# Designing a minibinder against V-type ATP synthase subunit F

The target was subunit F of an Oscillospiraceae V-type ATP synthase, part of the enzyme's central stalk. Its binding site combined helices, strands and loops. The starting binder had 92 residues in three helices and met the site mainly through helix 1.

Target sequence: MAATYRIAAVGDWESVMGFRALGLETYPAASPEEARETIRELAKDGDCGIIYLTEQLARDLPDVLERYKDELRPAIILIPGREGSLGIGMENIKRSIQRAVGADIL

Starting binder: SSSDELKAVLLILATPLIIHVFGEAMAEVYKNPDNVDEAIKNIKEKVEEFKKALEKLKDDPDEEKAVEDVIDEVDETVEKMEKYLKELAARL

Folding the sequences together gives this model.
Amino acid sequence: MAATYRIAAVGDWESVMGFRALGLETYPAASPEEARETIRELAKDGDCGIIYLTEQLARDLPDVLERYKDELRPAIILIPGREGSLGIGMENIKRSIQRAVGADIL
Amino acid sequence: SSSDELKAVLLILATPLIIHVFGEAMAEVYKNPDNVDEAIKNIKEKVEEFKKALEKLKDDPDEEKAVEDVIDEVDETVEKMEKYLKELAARL
């Protein structure tokens, strides 16, 4: 898949190494503090369009989620980490797909 | 062209779904490597749901080509996910 903007995954090592195998730019973070700094750096360049963040790290980063919630770039999208899905990210993804496909976005 | 634009939009929508279902599958394999076949089955079931939604967009030849191209790319990605998950399960 070719993209105009960078797409990155941030999460624990176990979660992100699989995404690297699919070709995503990945950033292991061992702690919420590490993830915060990584997200700040990715957002700084302005060319990162999407950051996938594991839900388990996101639980400890509500300030980061609030900081970027209305930003055009980067969009922070929650994904399952090694402990599994908390359900929030998948429901939002399903809603977005349903609106686009079922609402005849064409 | 409008077909190329539709393909790009559909790929953008597919990416978060793919990432999410793959993440769930990896978590299941880390929890218990014996779950790898079930994890792959779950990926395929959710991907089939997405493909069925795409079938609703095949009303004319341009939409049909865009949908078929997206389905092909999704199928290729699922093959990569299967390979990775089996390799992961074998290492654990």
């Amino acid at each position: 898949m070719a993209a105009t903007y960078r797409i990155a995954a941030v999460g624990d090592w176990e979660s992100v190494m699989g995404f690297r195998a699919l070709g995503l730019e990945t950033y292991p973070a061992a702690s919420p503090e590490e993830a915060r700094e990584t997200i700040r750096e990715l957002a700084k360049d302005g060319d990162c369009g999407i950051i996938y963040l594991t839900e388990q790290l996101a639980r400890d980063l509500p300030d980061v989620l609030e900081r970027y919630k209305d930003e055009l770039r980067p969009a922070i999208i929650l994904i399952p980490g090694r402990e599994g899905s908390l359900g929030i990210g998948m429901e939002n993804i399903k809603r977005s797909i349903q609106r686009a496909v079922g609402a005849d976005i064409l | 062209s409008s077909s190329d634009e539709l393909k790009a939009v559909l790929l953008i929508l597919a990416t978060p779904l793919i990432i999410h279902v793959f993440g769930e599958a990896m978590a299941e394999v880390y929890k218990n490597p014996d779950n790898v076949d079930e994890a792959i089955k779950n990926i395929k079931e959710k991907v089939e749901e997405f493909k069925k939604a795409l079938e609703k967009l095949k009303d004319d030849p341009d939409e049909e080509k865009a949908v078929e191209d997206v389905i092909d790319e999704v199928d290729e990605t699922v093959e990569k996910m299967e390979k990775y998950l089996k390799e992961l399960a074998a290492r654990l």

All structures and effects on binding were computed from models of the interface, and none was measured. Each candidate was built on the current lead and compared with it.

## Helix 1 and the target's Tyr52

The first candidate combined Pro16 to Lys with Thr77 to Ile. The binder's proline had rested on target Tyr52 and Ile93, and its threonine on target Leu22. The pair was predicted to be neutral and was set aside. Lys16 reached target Ile77, while binder position 77 lost steady contact. New packing elsewhere may have offset the losses.

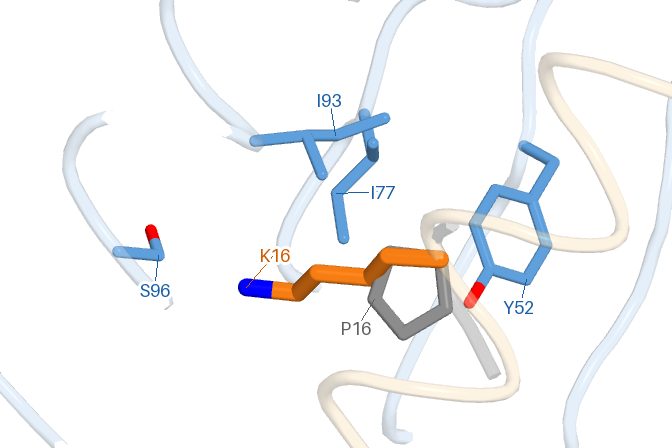
Pro16 to Lys near target Tyr52, Ile77 and Ile93, with the old side chain gray, the new one orange and target residues blue. These views use one predicted model apiece and draw its polar contacts as dashes; only those that persist from model to model count as bonds in the text.

Leu11 to Asp altered a binder residue that only grazed target Met1. Modelled binding was essentially unaffected, and the lead stood. The aspartate brushed target Met1 and Ala2, probably too peripherally for its charge to matter.

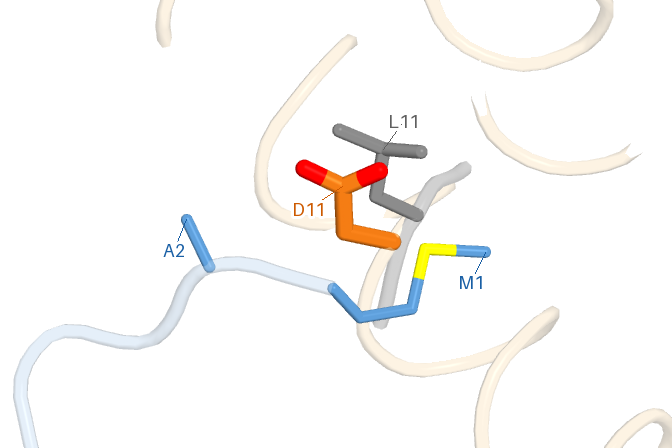
Leu11 to Asp beside target Met1 and Ala2.

Pro16 to Asn was paired with Leu54 to Ile, replacing the proline on target Tyr52 and Ile93 and a helix 2 leucine with no steady contact. Predicted affinity improved, and this became the current lead. Asn16 hydrogen-bonded to target Tyr52 and still packed on Ile93, while Ile54 skimmed target Val101. A short amide suits a tyrosine hydroxyl, making that bond a plausible cause, although neither mutation was tested alone.

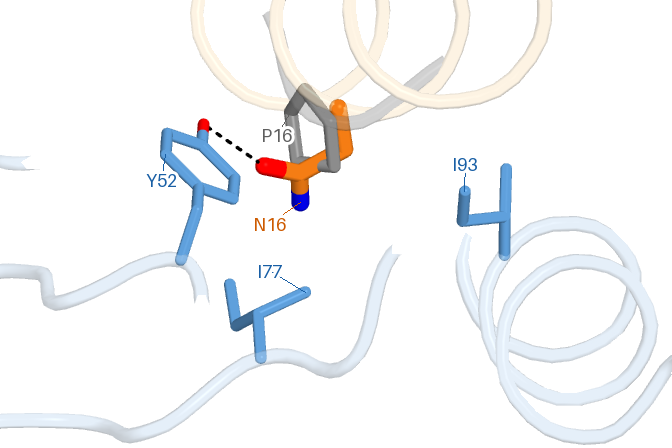
Pro16 to Asn with target Tyr52, Ile77 and Ile93.

Next came Ile19 to Met with Glu64 to Lys. Binder Ile19 had packed against target Phe19, Tyr52 and Ile79, whereas Glu64 on helix 3 had no regular partner. The variant gained computed affinity, and both mutations were carried forward. Met19 kept those contacts and added target Leu24, perhaps because a flexible, unbranched chain fitted the hydrophobic patch better. Lys64 made no steady contact, but an indirect contribution remained possible.

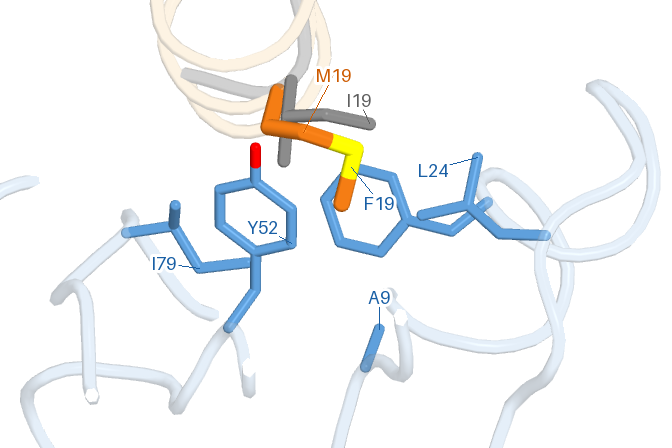
Ile19 to Met among target Phe19, Leu24, Tyr52 and Ile79.

## Helix 1 and its flanking helices

His20 to Met was combined with Tyr84 to Gln. The binder's histidine had lain against target Pro80, Gly89, Met90 and Ile93. Its helix 3 tyrosine had covered target Gly18 and Ala21 and hydrogen-bonded to the Gly18 backbone. The prediction flagged a possible affinity loss, so the lead was retained. Met20 had the same neighbors as histidine, but Gln84 touched only Ala21, and binder Phe50 left target Ile97. Losing the ring over Gly18 may have been costly.

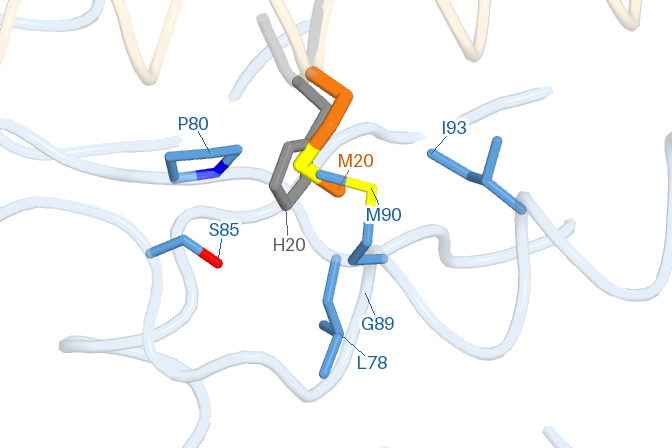
His20 to Met near target Pro80, Gly89, Met90 and Ile93.

Leu13 to Met and Ala53 to Ile enlarged binder residues lying on target Ser96 and Ile97, and on Ile105, respectively. The result was probably neutral in the model and was not kept. Met13 traded Ser96 for Ala100, Ile53 stayed on Ile105, and binder Phe50 lost Ile97. The extra bulk seemed only to redistribute packing.

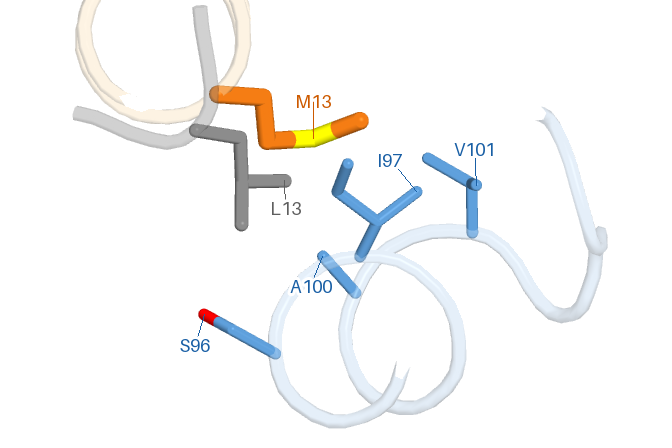
Leu13 to Met beside target Ser96, Ile97 and Ala100.

Glu49 to Trp accompanied Tyr84 to Phe. The glutamate had only brushed target Leu106, while the tyrosine held Gly18 and Ala21. Predicted binding was about the same, leaving the lead in place. Trp49 spread over target Lys94, Ile97 and Gln98. Phe84 lost the hydrogen bond but kept the packing and added target Met17. The ring may matter more than its hydroxyl, unless the tryptophan masked a loss.

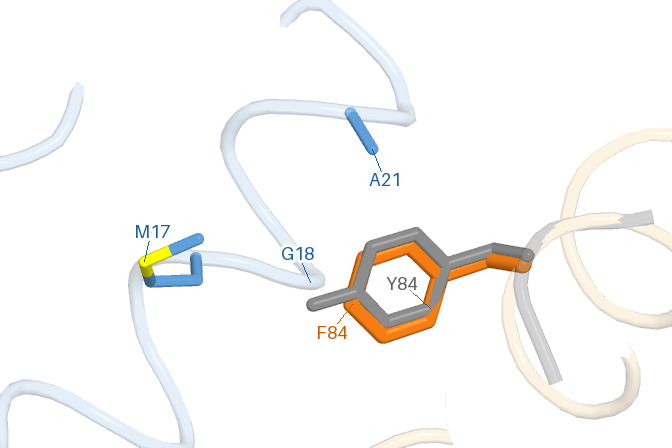
Tyr84 to Phe over target Met17, Gly18 and Ala21.

His20 to Asn, made alone, shortened the binder residue between target Pro80 and the helix bearing Met90. Computed affinity was effectively unchanged, and histidine stayed. Asn20 preserved the old contacts, added target Ile79 and hydrogen-bonded to the Leu78 backbone. Burying an amide costs hydration, which may have cancelled the bond's benefit.

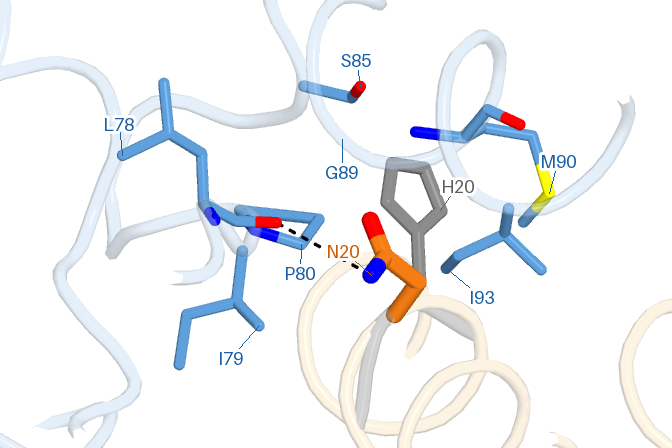
His20 to Asn among target Leu78, Ile79, Pro80 and Met90.

Leu13 to Phe and Met19 to Leu changed the binder residue on target Ser96 and Ile97 and the one on Phe19, Leu24, Tyr52 and Ile79. This variant lost predicted affinity and was dropped. Phe13 added target Ala100, but Leu19 no longer reached Ile79, and binder Phe50 lost Ile97. Either crowding by the ring or a poorer fit of branched leucine could have been responsible.

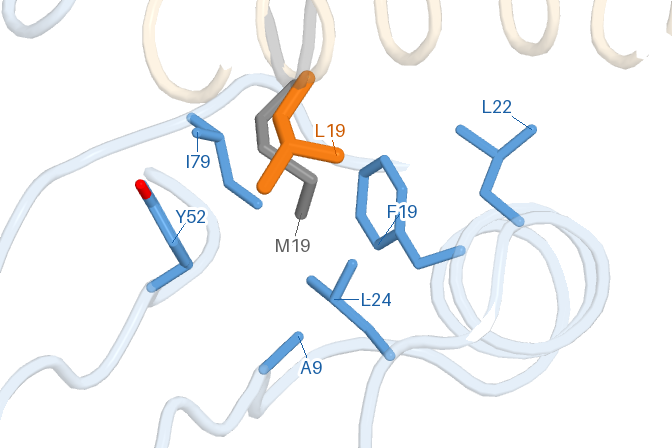
Met19 to Leu near target Phe19, Leu24, Tyr52 and Ile79.

## The edges of the interface

Ala27 to Gln was joined by Leu57 to Gly. The binder's alanine had sat against target Arg82, and its leucine had grazed Val101. The model pointed to a possible loss of affinity, and neither was adopted. Gln27 left Arg82, packed on target Gly81 and hydrogen-bonded to Ser15, while Gly57 had no steady contact. Glycine tends to destabilize helices, so the glutamine was not necessarily at fault.

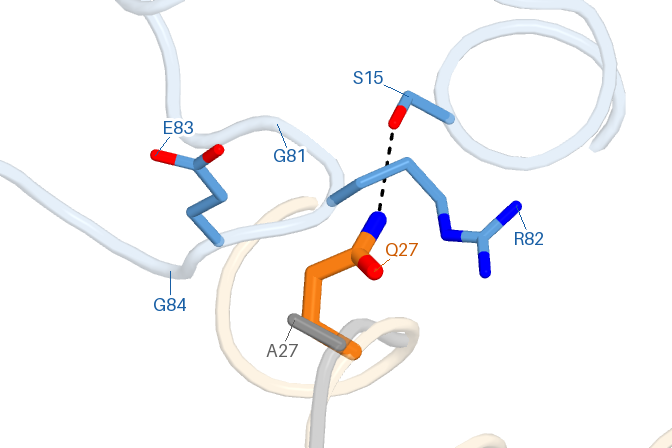
Ala27 to Gln near target Ser15, Gly81 and Arg82.

Ala27 to Glu revisited the position beside target Arg82, together with Lys80 to Gln at a helix 3 residue glancing off target Leu22. This was probably a weaker binder by prediction, and the lead remained. Glu27 packed on Arg82 and Gly84 without forming a salt bridge, and Gln80 stayed marginal. Both results at position 27 hinted that this target loop preferred a small neighbor.

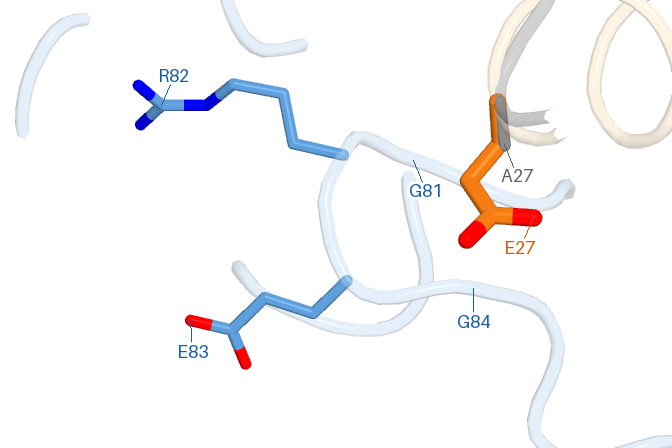
Ala27 to Glu beside target Arg82 and Gly84.

Glu49 to Asp and Tyr84 to Ile replaced the binder's light contact with target Leu106 and its ring over Gly18 and Ala21. Modelled binding was diminished, and the pair was discarded. Asp49 met target Ile105. Ile84 packed on Ala21 and Leu22 but left Gly18, and binder Met19 lost target Ile79. As with glutamine, the lack of a flat ring to cover the glycine offered a likely explanation.

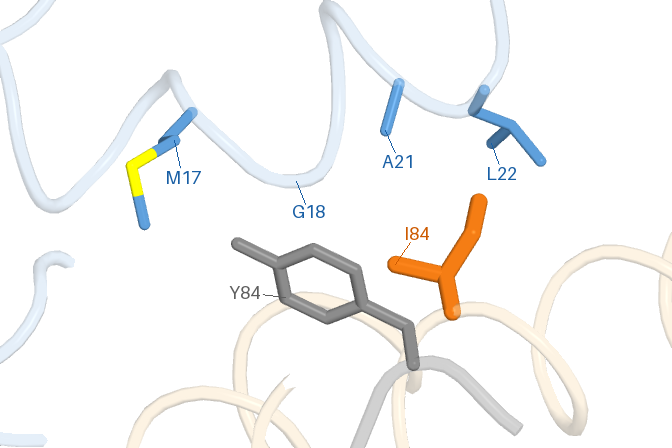
Tyr84 to Ile near target Gly18, Ala21 and Leu22.

## The binder's face from position 15 to 24

His20 to Tyr was a single mutation at the binder residue touching target Pro80, Gly89, Met90 and Ile93. Predicted affinity rose, making this the current lead. Tyr20 retained those contacts, added packing on target Glu55, Leu78, Ile79 and Ser85, and hydrogen-bonded to Glu55, Ser85 and the Gly87 backbone. Binder Met19 shifted from target Leu24 and Ile79 toward Leu22. The larger ring apparently filled the pocket while delivering its hydroxyl to polar partners beyond the reach of histidine or asparagine.

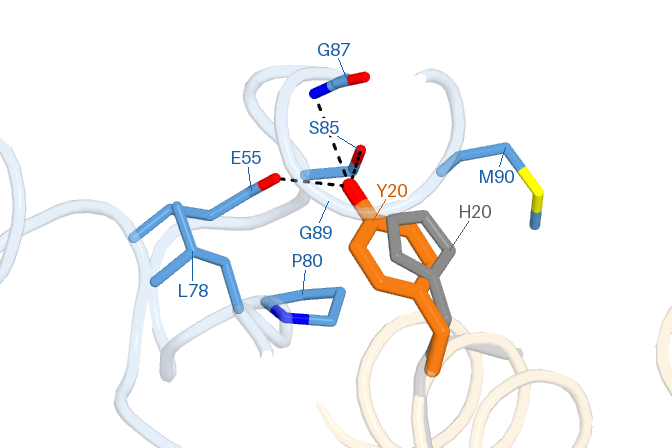
His20 to Tyr among target Glu55, Pro80, Ser85 and Gly87.

Tyr20 to Met, at that same pocket, came with Phe22 to Trp, where the binder's ring lay on target Gly18, Phe19 and Leu22. The variant suffered a large loss of computed affinity and was rejected. Met20 lacked the tyrosine's hydrogen bonds, and binder Leu17 lost target Met90 and Ile93. Trp22 kept its neighbors and bonded to the Gly18 backbone. Removing tyrosine probably explained much of the fall, though tryptophan's bulk may have contributed.

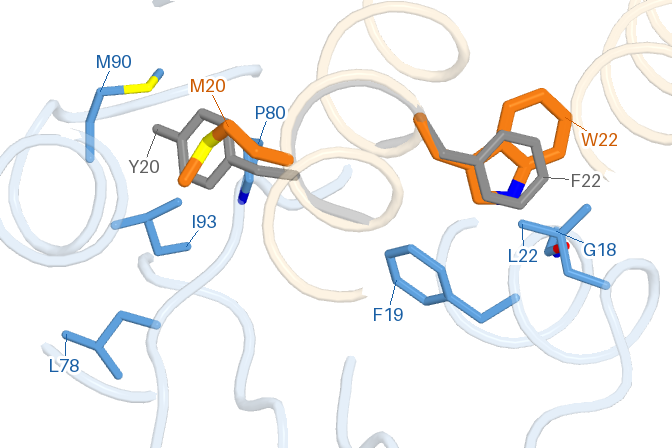
Tyr20 to Met and Phe22 to Trp, with target Gly18, Phe19, Leu22, Pro80 and Met90.

Thr15 to Tyr and Thr77 to Pro altered one binder residue that skimmed target Tyr52 and another without steady contact. The prediction suggested little effect on affinity, so the lead stood. Neither replacement gained a firm contact, and binder Tyr30 lost target Arg82. Both positions seemed peripheral, although proline within a helix remains a folding risk.

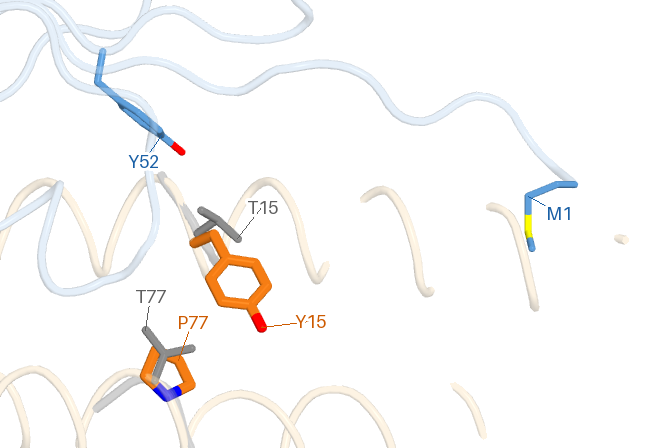
Thr15 to Tyr and Thr77 to Pro, with target Met1 and Tyr52.

Val21 to Asn was paired with Glu24 to Ala. The valine had brushed target Met90, and the glutamate had packed on Pro80 and Ser85. The change was probably neutral for modelled binding and was not retained. Asn21 stayed marginal, Ala24 only grazed Pro80, and binder Tyr84 lost its hydrogen bond. These interactions were perhaps dispensable, or offset by binder Lys46 reaching target Met90.

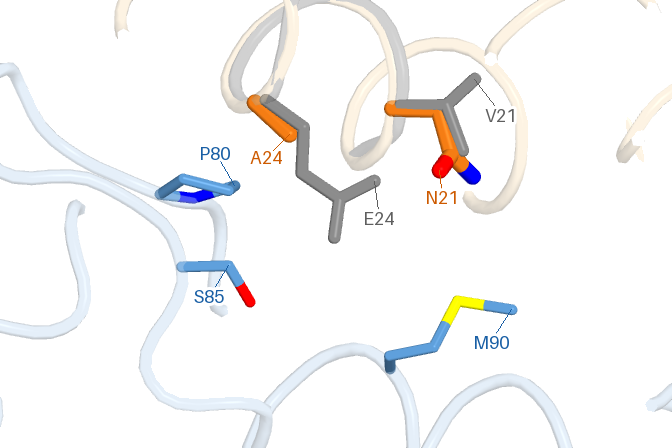
Val21 to Asn and Glu24 to Ala, with target Pro80, Ser85 and Met90.

Phe22 to Asn and Lys80 to Tyr changed the binder's ring on target Gly18, Phe19 and Leu22 and the lysine at the fringe of Leu22. Predicted binding was diminished, and the lead was kept. Asn22 made only faint contact, Tyr80 packed on Leu22, and binder Tyr84 again lost its hydrogen bond. A small polar residue probably left this hydrophobic surface poorly covered.

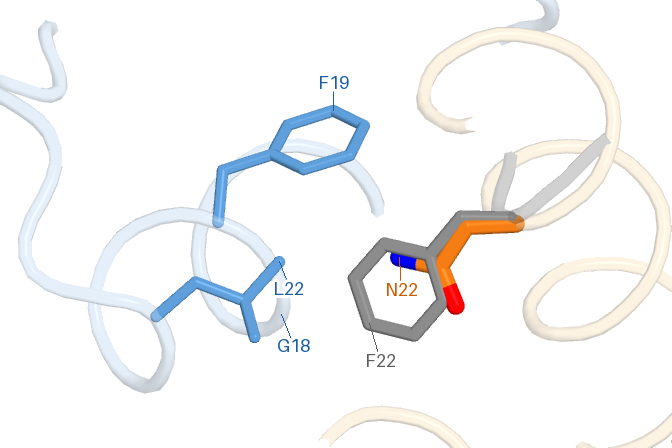
Phe22 to Asn beside target Gly18, Phe19 and Leu22.

## What the target wants from a binder

The best design carried Pro16 to Asn, Ile19 to Met, His20 to Tyr, Leu54 to Ile and Glu64 to Lys. It was predicted to bind far better than the start, with a confidently modelled interface.

Final binder: SSSDELKAVLLILATNLIMYVFGEAMAEVYKNPDNVDEAIKNIKEKVEEFKKAIEKLKDDPDEKKAVEDVIDEVDETVEKMEKYLKELAARL

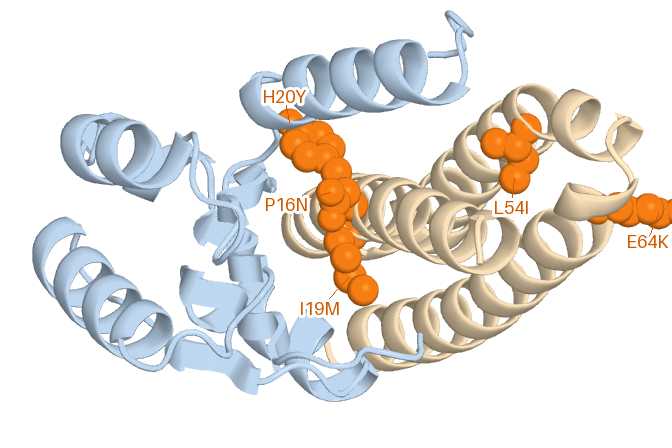
The final complex, with the target pale blue, the binder pale orange and side chains that differ from the start as orange spheres.

The predictions favored tyrosine at binder position 20, packing between target Pro80 and Met90 and bonding to Glu55, Ser85 and Gly87. This was the only gain isolated to one mutation. Paired changes also supported a short amide at 16, facing target Tyr52, and a flexible methionine at 19, against target Phe19.

Around that center, the models favored keeping Phe22 and an aromatic ring at 84 over the target helix bearing Gly18. Binder Leu13, Leu17 and Phe50 supplied hydrophobic cover for target Ile97. Changes at binder positions 11, 15, 21, 24 and 77 brought no predicted benefit.

On the evidence of paired mutations, the predictions argued against methionine at 20, leucine at 19, asparagine or tryptophan at 22, long polar side chains at 27, glycine at 57 and nonaromatic residues at 84.